A binder to this site on the bacterial ribosomal silencing factor RsfS faced a mixed chemical problem. Strands and a neighbouring helix presented aromatic and aliphatic side chains, while acidic residues and a serine-bearing loop lay close by. The nonpolar surface had to be covered without depriving those polar groups of partners.

Target sequence: MTRTKTETTPAPEPLLREEALARFAAAQVADNKGEDVVVLDVRGRSSVADFFVIGQGRSTRHVQGMVDKIQQALEARGARCLGVEGEAEGQWVLLDYDEVVVHLFYEPVRRFYDLEGLWREAPRLDLGTPGGAAAGD

Starting nanobody sequence: QVQLVESGGGLVQVGGSLRLSCVVSGSFFSIATMGWYRQAPGKRREMVADIRRDGTAKYAGSVKGRFTISRDNAKKTSYLQMNNVKPEDTGVYYCRLDLFIDYWGQGTQVTVSS

In silico complex, binder last:
């Protein structure tokens, strides 16, 4: 019996769900130069999701450019995107991951709608300081 | 930018049937929870039914078994099938798109006559 694969092969990345998925999506927005990234815990408040991930780009093209990268990263972690809306305009793009919804705004559009103000009573997750502590080099 | 237009209201006899439609223009229909609410004269607007994007529906007790909510995501349309209507079903029926921001239609009158 010959095995073509050994146990030294690293295990696949764990599948992400719910809060862990929301945090990973937020990290992907930041990794793609998205700004002011927040995660709102909307469980018990929203009929559409458990978490909103909210971030912004400097231009509609920057917002559009983030979409594919974020989708690829989340797919690699086993998340299935149920749909994308608003990508053609790049002003308010929504990525639907069922229990997690990612909102990518062109920055002035974020200020106009003030989604965080509408949901200000929802707890925000503490995202820490991604990358900053290790990056000095 | 998002607009909701109800139609299908009118006069219906007690025990009859009527189908209401709500067409949504703009983005985000497929993720929203669609709802139907009603308001009788002198009363508060009350929930009648809602339907989530996965098809899960909830109903007010007063209409359960008589009304059916449905949605067609391709047409961006929500429906309320009203069967075996009663006089207390009379009122203005409003479509709601329950999303990150709430959107409401202008309403359609339903009048149940005996």
């Amino acid at each position: 019996m010959t095995r073509t694969k050994t146990e030294t092969t690293p295990a696949p990345e764990p599948l992400l769900r719910e809060e862990a998925l929301a945090r990973f999506a937020a990290a992907q927005v930041a990794d793609n130069k998205g700004e002011d990234v927040v995660v709102l815990d909307v469980r018990g408040r929203s009929s559409v999701a458990d978490f909103f991930v909210i971030g912004q780009g400097r231009s509609t093209r920057h917002v559009q450019g983030m979409v594919d990268k974020i989708q690829q990263a989340l797919e690699a972690r086993g998340a299935r995107c149920l749909g994308v809306e608003g990508e053609a305009e790049g002003q308010w793009v929504l990525l639907d991951y069922d229990e997690v919804v990612v909102h990518l705004f062109y920055e002035p559009v974020r200020r106009f709608y003030d989604l965080e103000g509408l949901w200000r009573e929802a707890p925000r997750l503490d995202l820490g300081t991604p990358g900053g502590a290790a990056a000095g080099d | 930018q998002v607009q909701l237009v109800e139609s299908g209201g009118g006069l219906v006899q007690v025990g009859g049937s009527l189908r209401l439609s709500c067409v949504v223009s703009g983005s985000f229909f497929s993720i929203a929870t669609m709802g139907w609410y009603r308001q009788a004269p002198g009363k508060r607007r009350e929930m009648v039914a809602d339907i989530r994007r996965d098809g899960t529906a909830k109903y007010a007790g007063s209409v359960k078994g008589r009304f059916t909510i449905s949605r067609d995501n391709a047409k961006k349309t929500s429906y309320l099938q009203m069967n075996n209507v009663k006089p207390e079903d009379t009122g203005v029926y409003y479509c709601r798109l329950d999303l990150f921001i709430d959107y409401w239609g202008q309403g359609t009158q339903v009048t149940v006559s005996s």

All structures and changes in binding were computed predictions, with no laboratory measurement. Residues were numbered sequentially along each chain, not by an antibody scheme. Each mutant was made from the baseline, the best nanobody up to that point, and compared with it.

## Mutant 1: positions 31 and 98

p.Ile31Val + p.Asp98Glu shortened a CDR1 side chain that lay against target Leu94, Asp96 and Val101, and lengthened a CDR3 acid hydrogen-bonded to target Ser47. Carrying both, the nanobody was predicted to bind worse than the baseline. Its Glu98 added a bond to the Ser47 backbone, but Val31 reached only Leu94, so lost packing may have outweighed the gain.

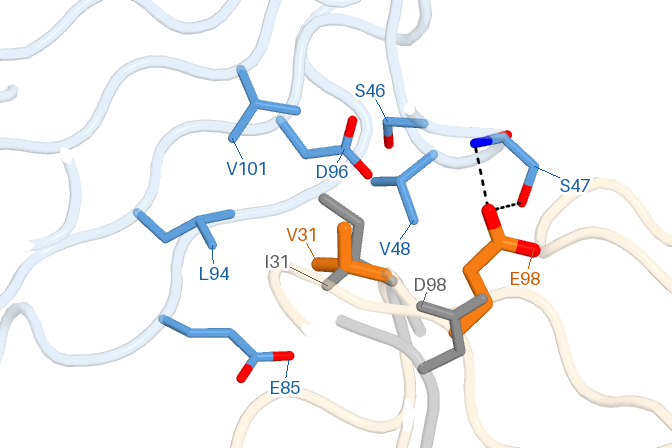
p.Ile31Val + p.Asp98Glu, with old side chains in gray, new ones in orange, and target residues including Ser47 and Leu94 in blue. These views use one predicted model apiece and draw its polar contacts as dashes; the discussion ignores those that don't recur across predictions.

## Mutant 2: positions 28 and 53

p.Phe28Tyr + p.Arg53Phe altered CDR1 and CDR2. Binder Phe28 had rested on target Glu85, Trp92 and Leu94, while Arg53 formed salt bridges with target Asp96 and Asp98. Relative to the baseline, the pair sharply lowered predicted affinity. No reliable pose emerged; losing the positive charge was a plausible but unisolated cause.

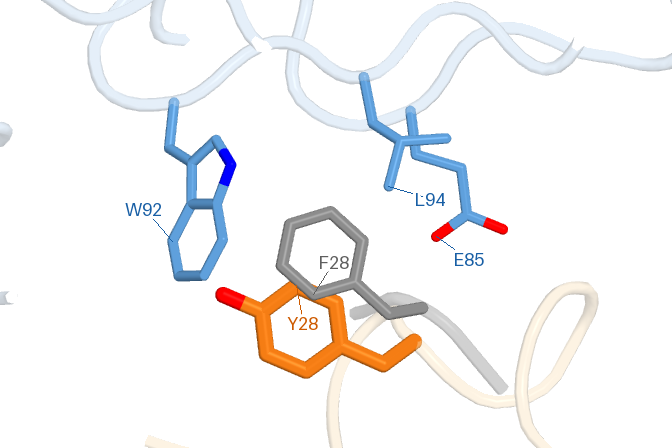
p.Phe28Tyr, overlaid on the earlier pose beside target Glu85, Trp92 and Leu94.

## Mutant 3: position 31

p.Ile31Tyr placed a phenol where isoleucine had met target Leu94, Asp96 and Val101. It was predicted to make the nanobody a much looser binder. The complex could not be modelled with confidence, leaving the penalty in this background unexplained.

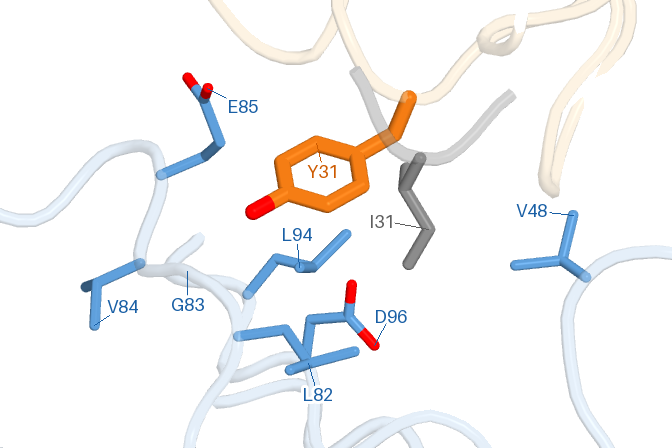
p.Ile31Tyr near target Gly83, Glu85, Leu94 and Asp96.

## Mutant 4: position 100

p.Phe100Leu replaced a CDR3 ring surrounded by target Val48, Phe52, Trp92, Leu94, Val101, His103 and Leu115. Against the target, this mutant performed better in the predictions and became the baseline. Leu100 kept the backbone hydrogen bond to target Trp119 and exchanged packing on Val48, Leu94 and Val101 for Ile54, Phe105 and Trp119. Binder Leu99 took up Val48 and Leu94. The branched side chain probably fitted this hydrophobic pocket better than a flat ring.

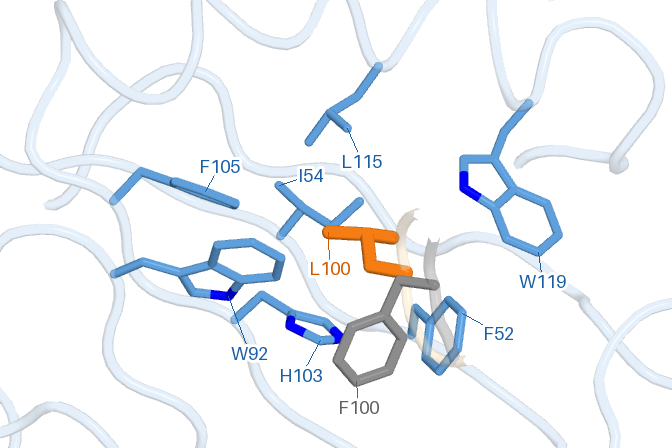
p.Phe100Leu among target Phe52, Ile54, Phe105 and Trp119.

## Mutant 5: positions 28 and 100

p.Phe28Tyr + p.Leu100Asn added a hydroxyl to the ring on target Trp92 and Leu94, and replaced the pocket leucine with an amide. Predicted binding afterwards was far weaker. The pose was uncertain, but burying an amide among nonpolar groups would be costly, and the tyrosine may also have contributed.

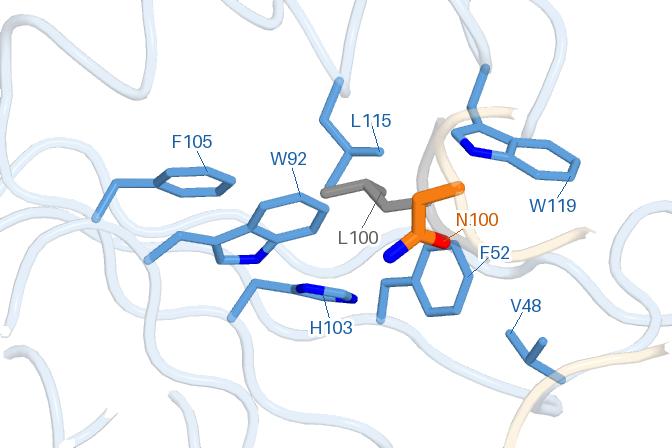
p.Leu100Asn with target Phe52, Trp92, Phe105 and Trp119.

## Mutant 6: position 31

p.Ile31Leu moved the branch point of a side chain then touching target Glu85, Leu94 and Asp96. With it, computed binding came out weaker than the baseline's. Leu31 traded Glu85 for Val48, and binder Leu99 lost target His103. Since the two residues are isomers, shape probably mattered here.

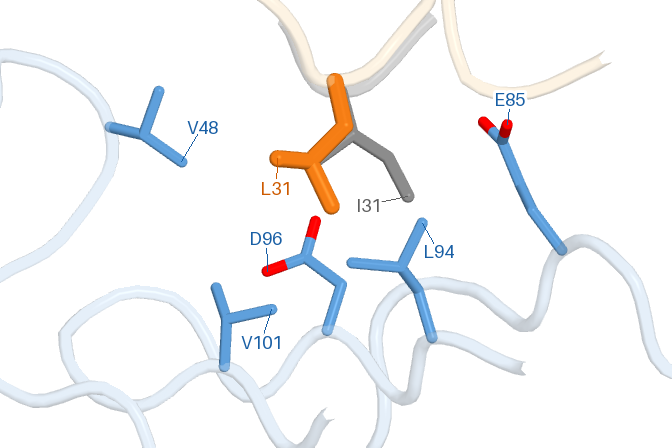
p.Ile31Leu beside target Val48, Glu85, Leu94 and Asp96.

## Mutant 7: positions 31 and 100

p.Ile31Phe + p.Leu100Glu enlarged the residue on target Glu85, Leu94 and Asp96 and put an acid in place of the pocket leucine. Carrying these, the nanobody was expected to bind far worse. No dependable structure resulted. Stripping water from a carboxylate was a likely cost, though inseparable from the effect of Phe31.

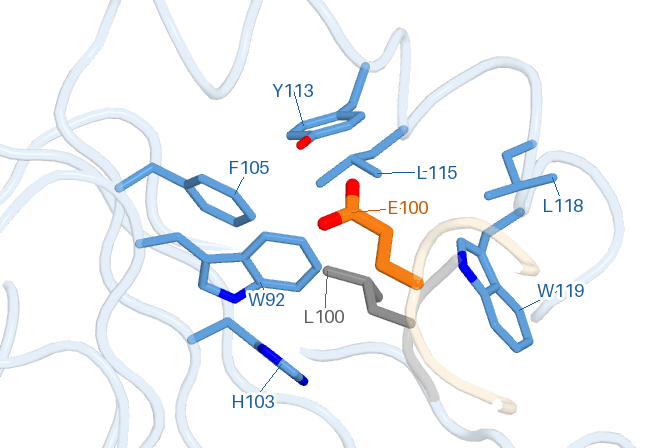
p.Leu100Glu, overlaid on the earlier pose with target Trp92, Phe105 and Leu115.

## Mutant 8: positions 28 and 52

p.Phe28Leu + p.Arg52Gln removed the ring covering target Glu85, Trp92 and Leu94, and a CDR2 arginine lying against target Ser47. Together they greatly reduced modelled affinity from the baseline. Leu28 retained its backbone bond to Glu85 but no longer packed against it, and Gln52 only grazed Ser47. Either loss could have been responsible.

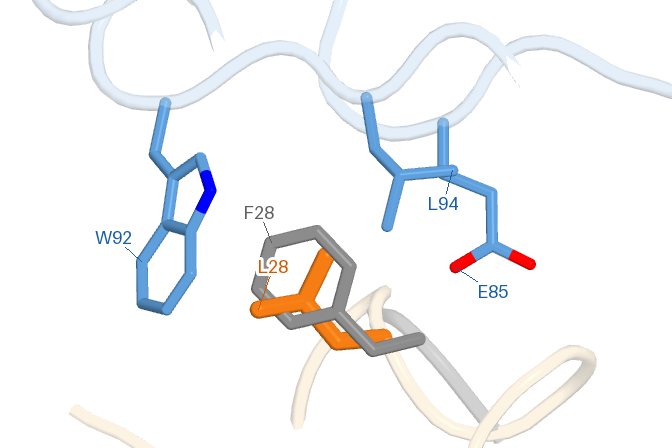
p.Phe28Leu against target Glu85, Trp92 and Leu94.

## Mutant 9: position 53

p.Arg53Tyr replaced the arginine that paired with target Asp96 and Asp98 and hydrogen-bonded to the target backbone at Val48 and Asp98. By prediction, it made the nanobody a far looser binder. No trustworthy pose remained, presumably because a neutral phenol could not sustain the guanidinium's network.

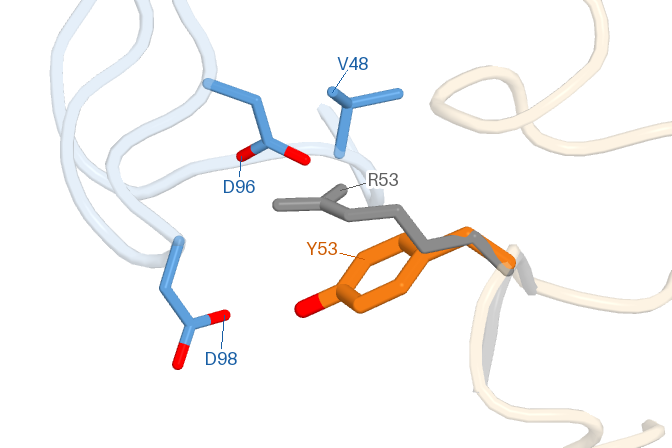
p.Arg53Tyr, overlaid on the earlier pose near target Val48, Asp96 and Asp98.

## Mutant 10: positions 98 and 103

p.Asp98Tyr + p.Tyr103Gly changed two marginal CDR3 contacts: binder Asp98 brushed target Ser47 and Val48, and binder Tyr103 brushed target Trp92 and Tyr113. The mutant performed far worse than the baseline in the predictions, and its placement was uncertain. Such light contacts did not explain the loss; the loop's conformation may have been disturbed.

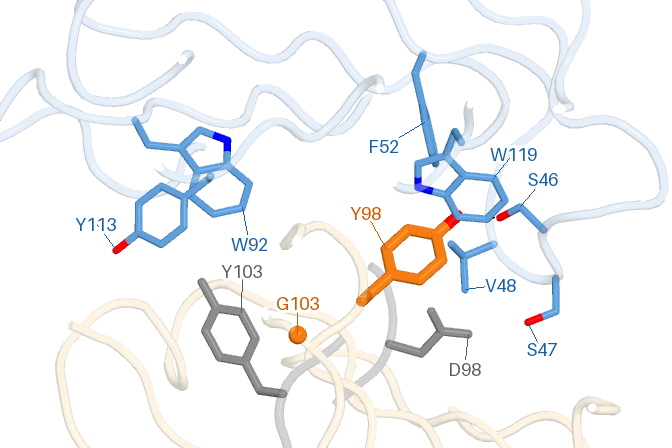
p.Asp98Tyr + p.Tyr103Gly with target Ser47, Val48, Trp92 and Tyr113.

## Mutant 11: position 101

p.Ile101Met substituted an unbranched chain for a CDR3 residue nestled against target Trp92, Tyr113 and Leu118. Modelled binding after the mutation was weaker. Met101 kept both aromatic partners but lost Leu118, suggesting that the stiffer, branched isoleucine filled this corner better.

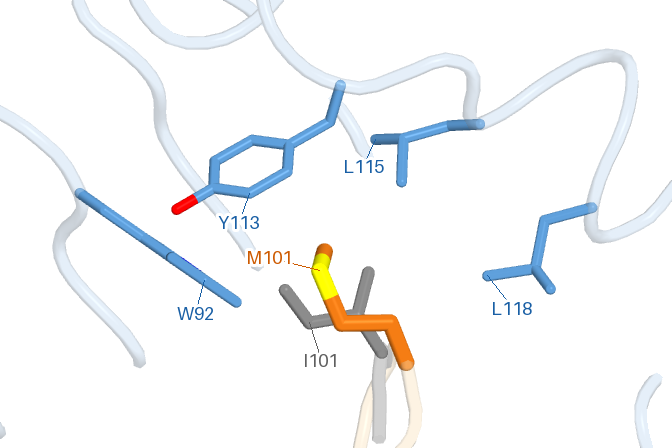
p.Ile101Met beside target Trp92, Tyr113 and Leu118.

## Mutant 12: positions 28 and 53

p.Phe28Arg + p.Arg53His replaced both the ring on target Glu85, Trp92 and Leu94 and the partner of the two target aspartates. With these, predicted binding came out far weaker. Arg28 formed a salt bridge with target Glu89 and binder Phe29 occupied the vacated surface, but His53 scarcely reached target Asp96. The new contacts apparently could not repay those lost.

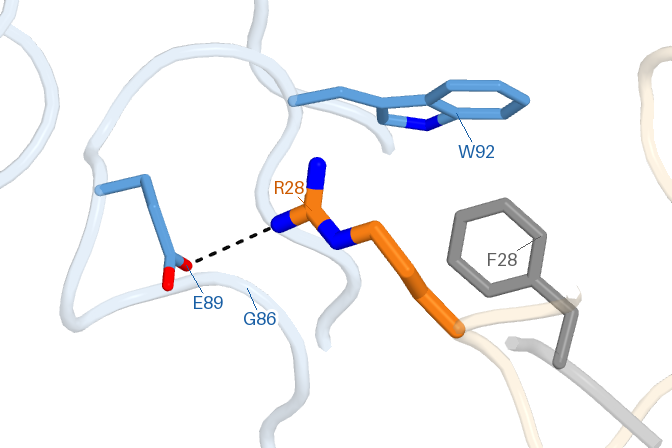
p.Phe28Arg near target Glu89 and Trp92, with the old binder overlaid on the new pose.

## Mutant 13: position 27

p.Ser27Tyr enlarged a CDR1 residue that only skimmed target Glu85 and Gly86. Carrying it, the nanobody was predicted to bind better, and Tyr27 joined Leu100 in the baseline. The tyrosine lay across target Glu85, Gly86 and Glu89 and hydrogen-bonded to Glu89, probably extending the interface beyond serine's reach.

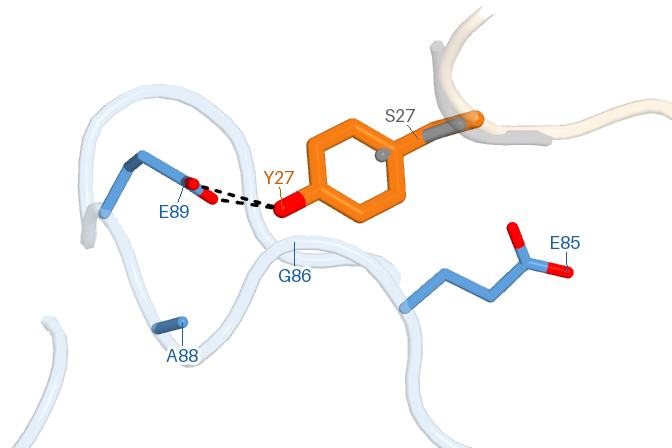
p.Ser27Tyr with target Glu85, Gly86 and Glu89.

## Mutant 14: positions 27 and 31

p.Tyr27Arg + p.Ile31Tyr exchanged the phenol bonded to target Glu89 and the isoleucine now touching target Val48, Leu94 and Asp96. The combination lowered computed affinity from the baseline. Arg27 bonded to the backbone of target Trp92 but lost Glu89, while Tyr31 covered target Gly83, Glu85, Leu94 and Asp96. Binder Ser30 lost its bond to Glu85, and Arg53 its salt bridge to target Asp98. These polar losses may have outweighed the added packing.

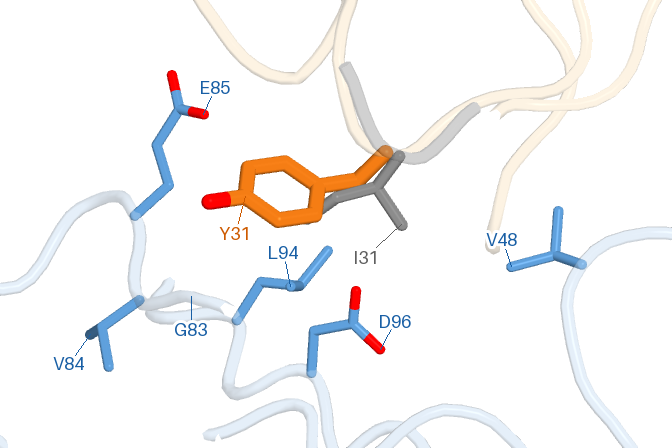
p.Ile31Tyr beside target Gly83, Glu85, Leu94 and Asp96.

## Mutant 15: position 28

p.Phe28Met replaced the ring on target Glu85, Trp92 and Leu94, this time alone. It was expected to make the nanobody a much looser binder. Met28 still touched Trp92 and Leu94 but lost both the packing and the backbone bond with Glu85. Hydrophobicity alone seemed insufficient without the broad, rigid ring.

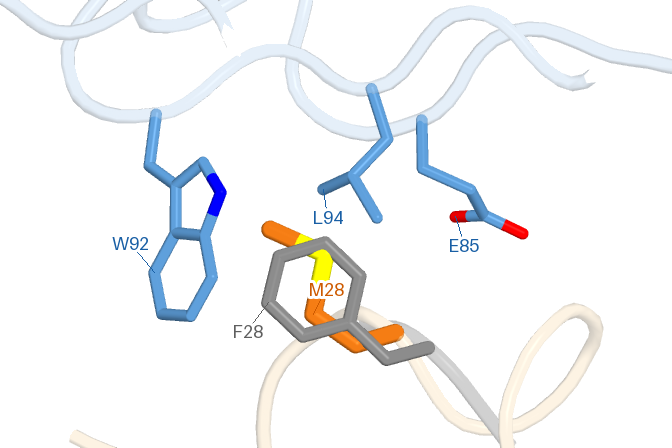
p.Phe28Met against target Glu85, Trp92 and Leu94.

## Mutant 16: position 27

p.Tyr27Gly deleted the side chain spanning target Glu85, Gly86 and Glu89. Against the target, this mutant's predicted performance fell far below the baseline's. Gly27 made no persistent contact, and its flexibility may also have loosened CDR1.

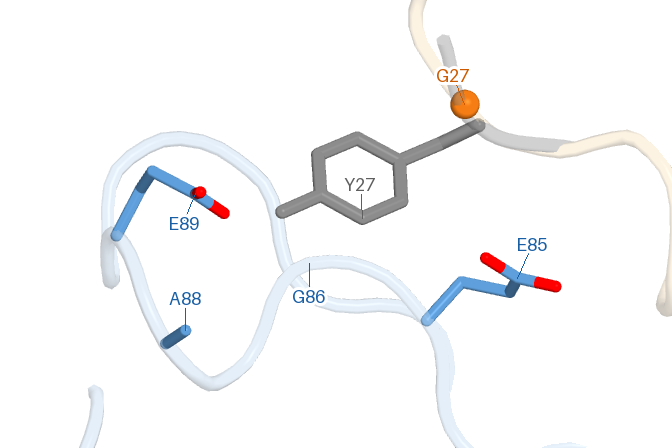
p.Tyr27Gly near target Glu85, Gly86 and Glu89.

## Mutant 17: positions 31 and 98

p.Ile31Tyr + p.Asp98Glu enlarged the residue on target Val48, Leu94 and Asp96 and extended an acid that hardly met Val48. With both, predicted binding came out stronger, and both entered the baseline. Tyr31 covered target Gly83, Glu85, Leu94 and Asp96 and bonded to the Val84 backbone. Glu98 lay against target Ser47 and Val48, bonding to the serine's side chain and backbone. These gains probably outweighed losses such as binder Ser30's bond to Glu85. Each mutation had appeared in poorer mutants, so their value seemed to depend on context, and neither could be credited alone.

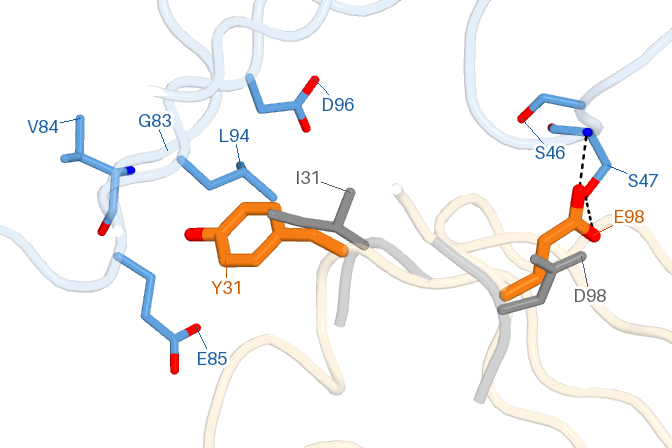
p.Ile31Tyr + p.Asp98Glu with target Ser47, Val84, Glu85 and Leu94.

## Mutant 18: position 99

p.Leu99Ile rebranched a CDR3 side chain touching target Leu94 and His103. Carrying it, the nanobody was predicted to bind about as well as the baseline, which was retained. Ile99 contacted target Trp92 instead, and binder Glu98 gained a bond to target Ser46, apparently an even exchange.

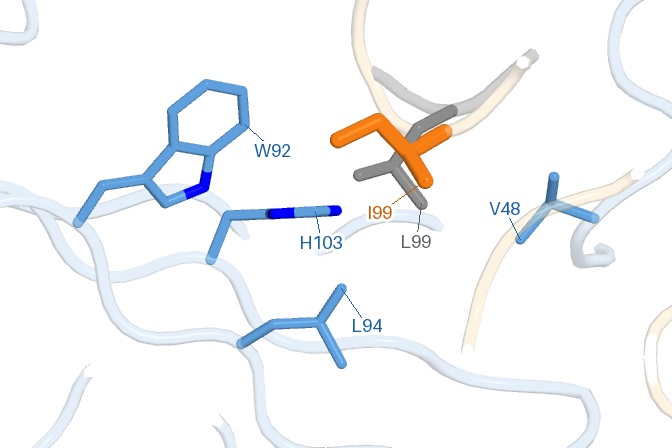
p.Leu99Ile among target Trp92, Leu94 and His103.

## The final design and the preferences of RsfS

The best design, p.Ser27Tyr + p.Ile31Tyr + p.Asp98Glu + p.Phe100Leu, had a confidently modelled interface and was predicted to bind far better than the starting nanobody.

Final sequence: QVQLVESGGGLVQVGGSLRLSCVVSGYFFSYATMGWYRQAPGKRREMVADIRRDGTAKYAGSVKGRFTISRDNAKKTSYLQMNNVKPEDTGVYYCRLELLIDYWGQGTQVTVSS

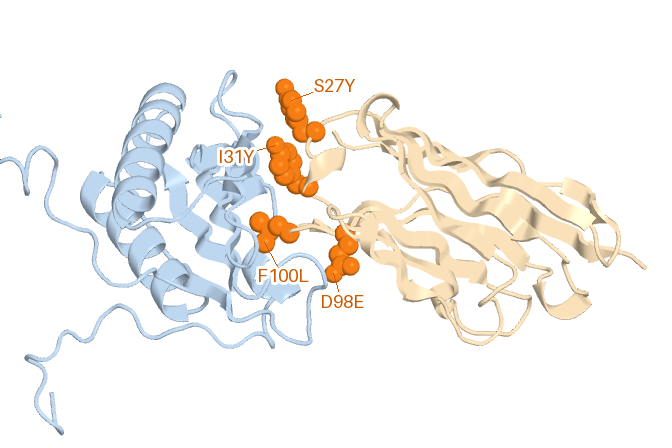
The final complex, with RsfS in pale blue, the nanobody in pale orange, and side chains differing from the start as orange spheres.

The predictions favored a binder with a branched aliphatic core: Leu100 in the pocket lined by target Phe52, Ile54, Phe105 and Trp119, flanked by Ile101 and either leucine or isoleucine at 99. In CDR1 they favored Phe28 over target Glu85, Trp92 and Leu94, and Tyr27 reaching target Glu89. Among polar contacts, they favored Arg53 facing the target aspartates and, as a pair in this background, Tyr31 bonding to target Val84 with Glu98 bonding to target Ser47.

They disfavored methionine at binder positions 28 or 101, glycine at 27, leucine at 31 and tyrosine at 53, as well as Tyr31 alone in the starting design. On the less direct evidence of double mutants, they also argued against the other replacements tried for Phe28 and Arg53, Tyr98 combined with Gly103, and polar or charged side chains at 100.